# A helical minibinder against a RidA family protein

The site on this target, a RidA family protein from Alphaproteobacteria, mixes acidic side chains with small nonpolar patches. A binder has to cover the nonpolar surface while compensating nearby carboxylates for the water they lose. The starting design is a 75-residue helical minibinder. All structures and binding effects described here come from computation, not experiment.

Target sequence: MKALIPASLPRPFGAYSHGAAEAGLIVTSGQLALAKDGSIPTDVRAQAELCFDYIDAILAEAGGDVSNVLRFSAFVTRREDMAAYMEARDARVAHLTAKPASTLVIVSGFTRPEFLVEVEALAYLPGKSG

Starting binder: NPELDEAIRKLEGYVALLPSKIKRYSKRLAEVIKKSKGDEKSRRRIESLIEFIESQMRIDARAIRKHLARIEELL

Each variant is made from the incumbent, the best design so far.

## Contacts along both helices

The first variant combines K10R, Y25Q and F52G and is inferior by the score. In the starting binder, K10 rests against target S67 and L96, Y25 hydrogen-bonds to target D53, and F52 covers target L50 and Y54. The variant cannot be placed reliably. Glycine removes a nonpolar ring and tends to loosen helices, a plausible cost, but the three effects are not separable.

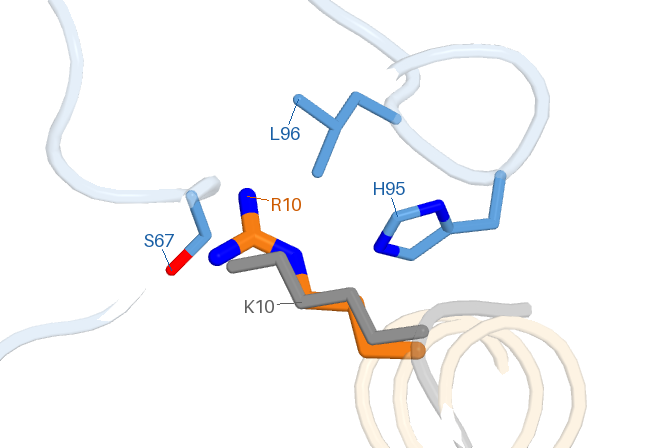
Binder K10R near target S67, H95 and L96, with the old side chain gray, the new one orange and target residues blue. Here and below, any dashes link polar atoms that lie close in one sampled model; some don't hold up in repeat predictions, and the text doesn't count them.

E6Y with Q56Y is predicted to be severely damaging. Binder E6 only grazes target T97, whereas binder Q56 lies against target D53 and hydrogen-bonds to its backbone. The model finds no dependable arrangement with the two tyrosines, leaving the cause open.

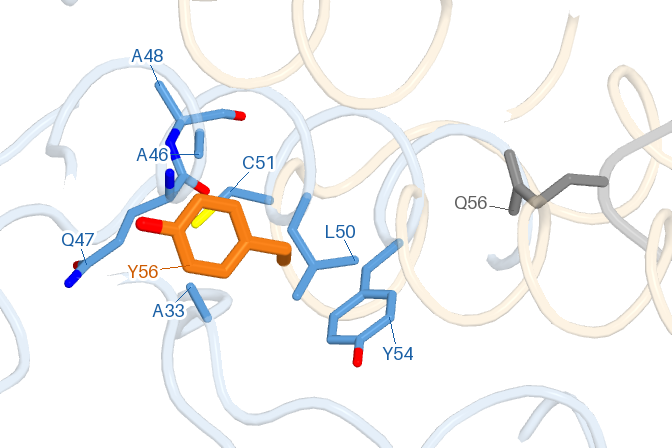
Q56Y, with the variant overlaid on the earlier design's pose, near target Q47, L50, C51 and Y54.

R9K alone is computed to be neutral, and the starting design stays. Either side chain leans on target H95, suggesting that this contact does not need arginine's guanidinium group.

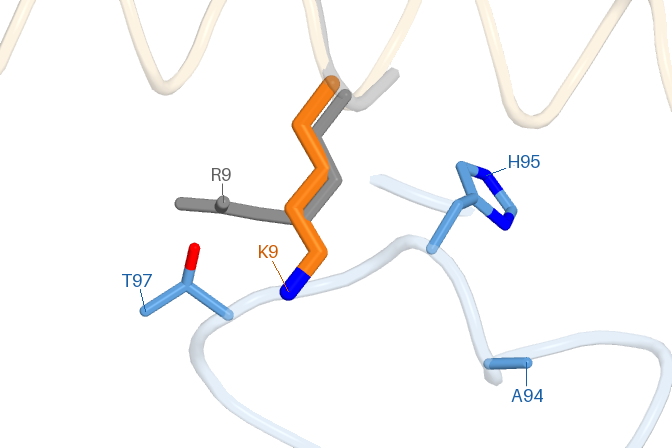
R9K beside target A94, H95 and T97.

With Q56R, the modelled interface deteriorates. Arginine might seem suited to the acidic surroundings, but giving up glutamine's contact with target D53 leaves the binding geometry uncertain. Complementary charge is apparently not enough here.

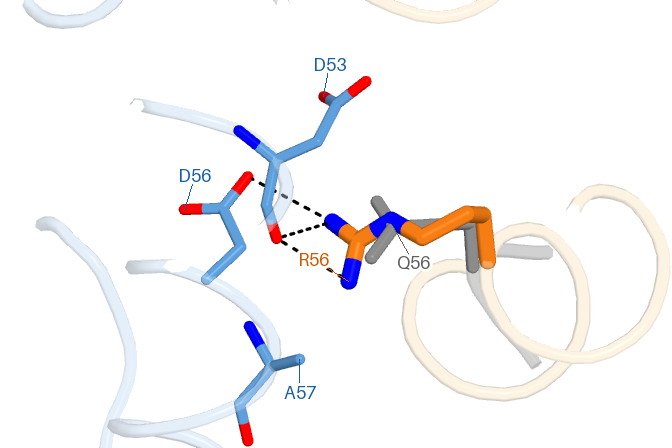
Q56R beside target D53, D56 and A57.

Y14L, R28A and S55K together are computed to be unfavorable. Binder Y14 hydrogen-bonds to target D65 and the backbone of V66, binder S55 bonds to target S8, and binder R28 makes only glancing contact. Leucine has no hydrogen-bonding side chain and lysine is much longer than serine. Either could matter, though no trustworthy complex emerges to check.

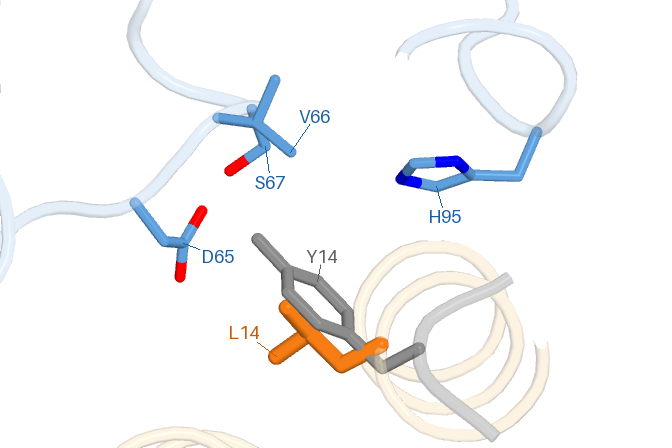
Y14L beside target D65, V66, S67 and H95.

The pair K21E and F52V is predicted to diminish binding sharply. Binder K21 forms salt bridges with target D53 and D56, so glutamate probably turns attraction into repulsion. Valine also offers less surface than phenylalanine to target L50 and Y54. Both explanations are inferences, since the variant's placement is unresolved.

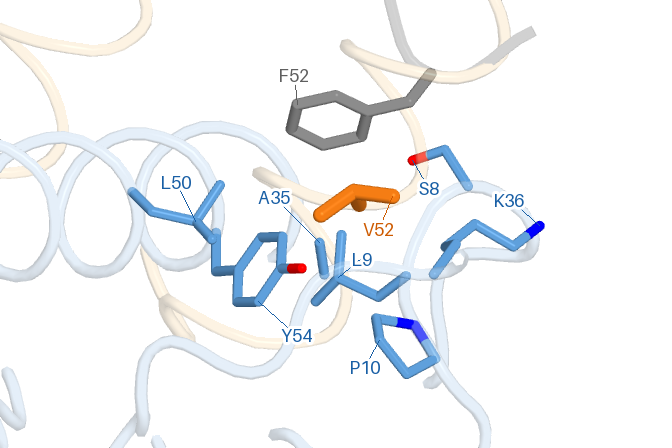
F52V, with the variant superimposed on the earlier design's pose, near target S8, L9, K36, L50 and Y54.

## The edge around target D65 and S67

K10L with Y14H is computed to be favorable, and this variant becomes the incumbent. Binder L10 keeps the contact with target S67 but not L96. Binder H14 rests on target D65, without tyrosine's hydrogen bonds. Elsewhere, binder E6 gains a hydrogen bond to target T97, and binder R45 a salt bridge to target D37. The benefit may reflect a small shift in how the binder sits.

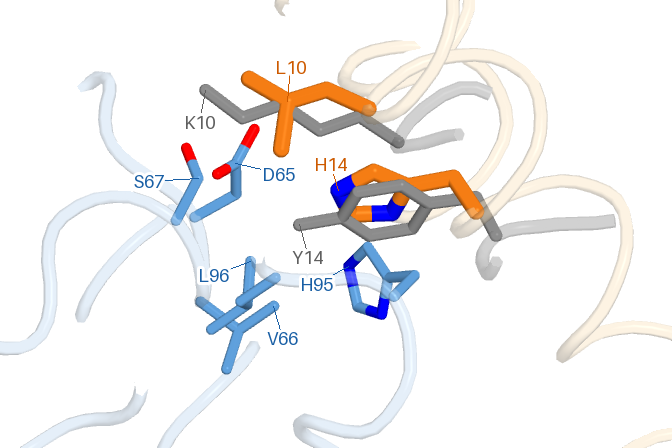
Y14H and K10L beside target D65, V66, S67, H95 and L96.

The reversal H14Y leaves the score essentially level, so H14 stays. Tyrosine recovers its hydrogen bonds to target D65 and the V66 backbone and adds one to the S67 backbone, to no net advantage. This points to K10L as the likelier source of the preceding gain.

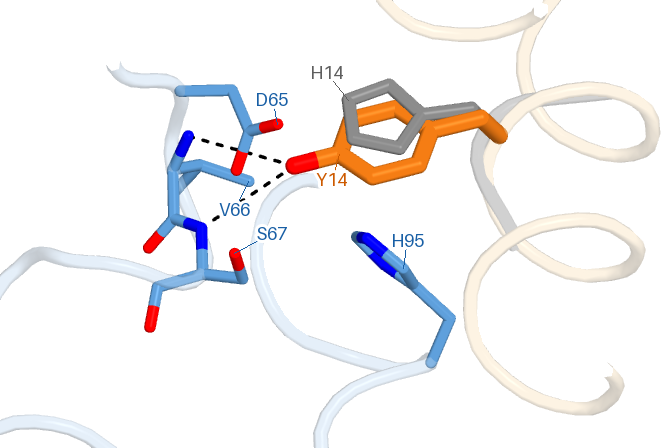
H14Y beside target D65, V66, S67 and H95.

## The target's acidic helix and its flanks

F52I plus Q56E is far inferior by the score. Isoleucine removes the aromatic ring at binder position 52, while glutamate introduces negative charge where glutamine met target D53. Poorer packing and repulsion are both plausible, but the variant settles into no reliable orientation.

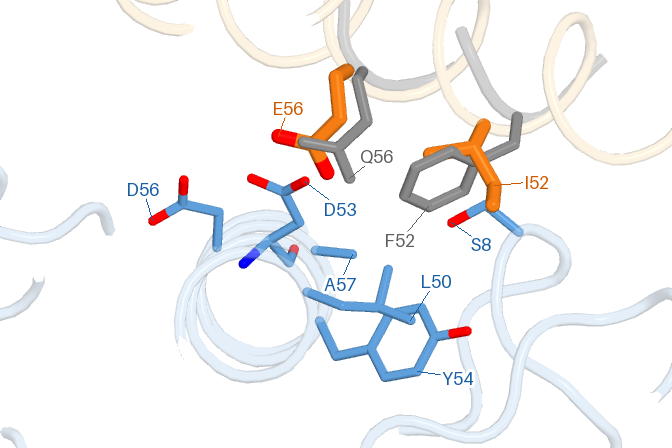
Q56E and F52I near target S8, L50, D53, Y54 and D56.

Combining R9H, Y25F and R45Y is predicted to be damaging. Binder position 9 trades a hydrogen bond to target T97 for one to the H95 backbone. F25 lacks the hydroxyl that bonded to target D53, and Y45 still touches target D37 but cannot form the salt bridge. Binder L10 and H14 also lose their packing. These losses seem to outweigh the easing of a like-charge approach between binder D60 and target D56.

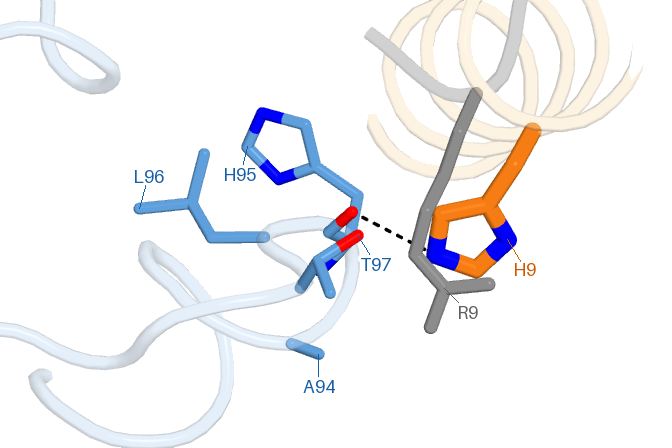
R9H beside target A94, H95, L96 and T97.

With L17Y, F52W and I59Y, the modelled interface deteriorates greatly. Binder L17 skims target A91, R92 and H95, F52 meets target L50 and Y54, and I59 sits on target A57 and A60. All three replacements add bulk, so crowding is a reasonable guess, although there is no credible structure to confirm it.

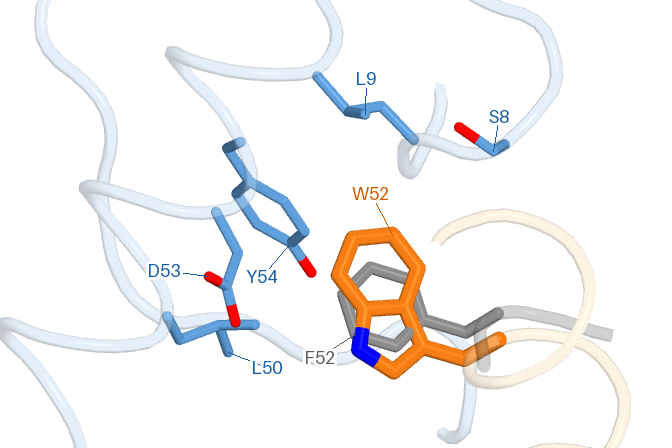
F52W among target S8, L9, L50, D53 and Y54.

The single replacement D60N is predicted to boost binding and is carried forward. Binder D60 lies near target D56, carboxylate against carboxylate. Asparagine is similar in size but neutral, and makes no lasting contact with the target, so the gain most likely comes from removing repulsion.

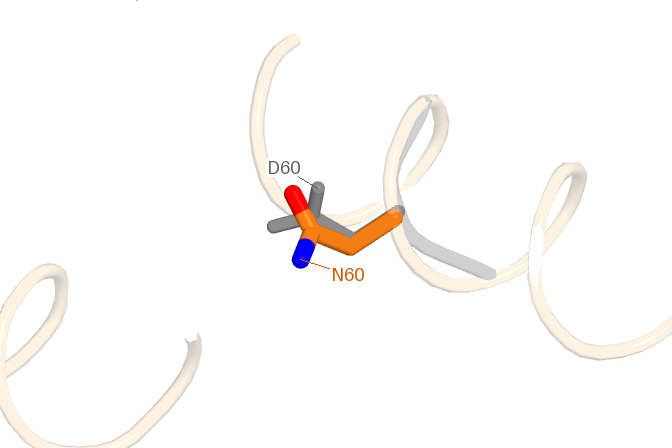
D60N, with no target residue near enough to be drawn.

## The binder's first helix and the neighboring face

R9K, R28S and K35N are predicted to be tolerated without gain, and the incumbent stands. Binder R9 lies on target H95 and hydrogen-bonds to T97, while lysine only brushes them. S28 gives up arginine's hydrogen bond to target S39, and binder position 35 has no persistent contact either way. These peripheral interactions appear dispensable.

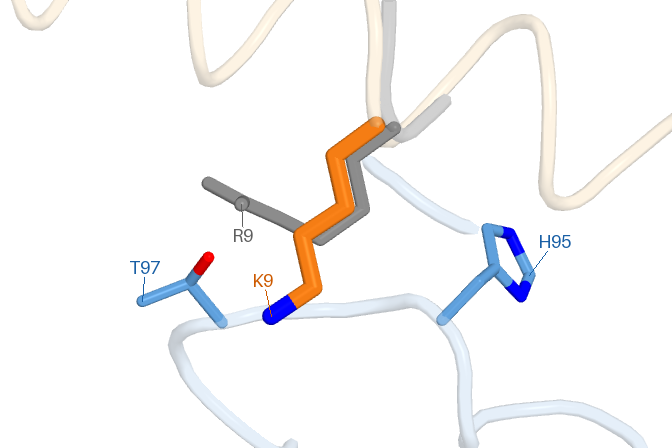
R9K beside target H95 and T97.

On its own, L10N is computed to be strongly unfavorable. Leucine's packing against target S67 gives way to faint contacts with S67, H95 and L96, and binder E6 loses its hydrogen bond to target T97. In this background, leucine may help seat that end of the helix.

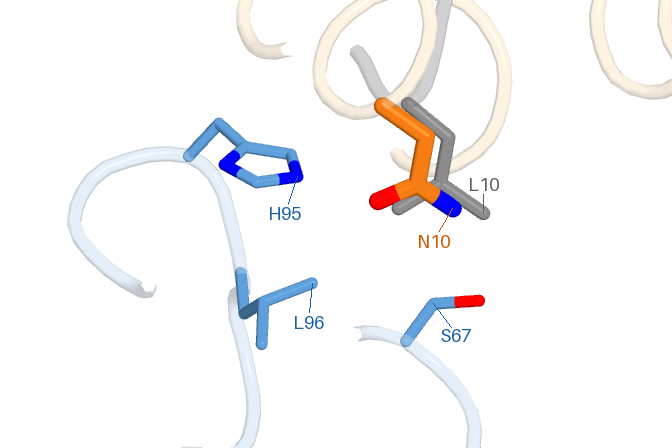
L10N beside target S67, H95 and L96.

R9K and R28S, this time with K35 retained, make no appreciable difference to the score and are not kept. Contact with target H95 and T97 again fades and the bond to target S39 disappears, so K35N was probably not masking a cost.

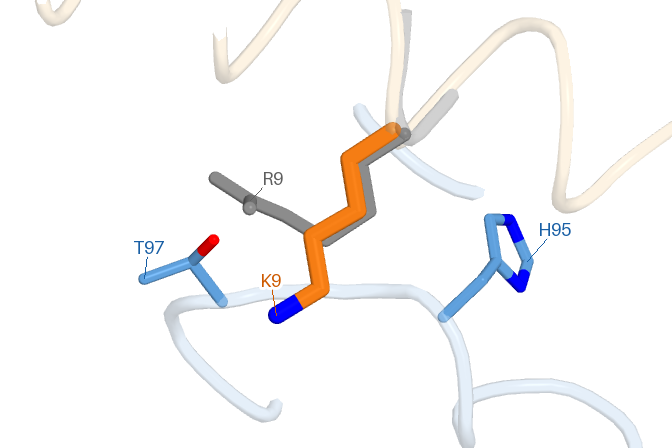
R9K with target H95 and T97.

The combination of L10N, R28M and Q56Y is far superior by the score and takes over as incumbent. Binder Y56 lies against both target D53 and D56 and hydrogen-bonds to each, where glutamine engaged only D53. N10 again makes only faint contacts, and M28 exchanges the bond to target S39 for a light touch on A35. Binder H14 gains a hydrogen bond to target D65, and binder Y25 settles onto target L50 and D53. Meanwhile, binder F52 leaves target L50, and binder E6 releases target T97.

Y56 is a tempting explanation, but no variant isolates it. L10N alone and Q56Y paired with E6Y are both strongly unfavorable in the earlier predictions, so the benefit seems to depend on the surrounding sequence.

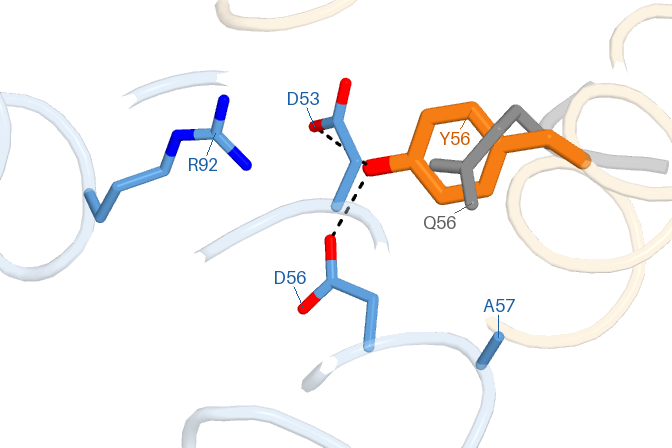
Q56Y beside target D53, D56, A57 and R92.

## The whole interface

This last variant is the best overall and is computed to be far superior to the start. It carries K10N, Y14H, R28M, Q56Y and D60N.

Final binder: NPELDEAIRNLEGHVALLPSKIKRYSKMLAEVIKKSKGDEKSRRRIESLIEFIESYMRINARAIRKHLARIEELL

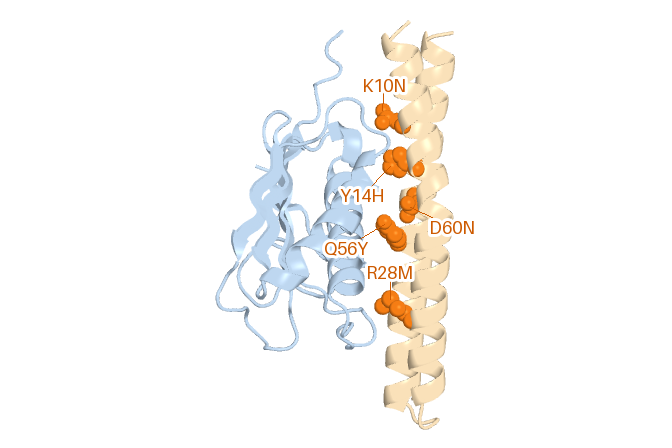
The final complex, with the target pale blue, the binder pale orange and side chains that differ from the start as orange spheres.

The predictions favor a binder that meets the target's carboxylates with hydrogen-bond donors and well-placed positive charges. On the acidic helix, binder K21 pairs with target D56 and binder R24 with target E49 and D53, while tyrosines at 25 and, in the final context, 56 supply both hydroxyls and packing. Binder H14, K66 and H67 engage target D65, and tyrosine serves about as well at 14 where compared.

Nonpolar contact comes from binder F52, against target S8, L9, K36 and Y54, and binder I59, against target A57 and A60. Between them, the small binder S55 hydrogen-bonds to target S8. Every variant replacing F52 fares worse, though always alongside other replacements. Binder positions 9, 28 and 35 appear permissive, whereas the preference at 10 depends on context.

The predictions argue against acidic side chains facing the acidic helix, most clearly at binder position 60 and tentatively at 21 and 56. They also discourage arginine at 56 and enlarging several packing residues at once.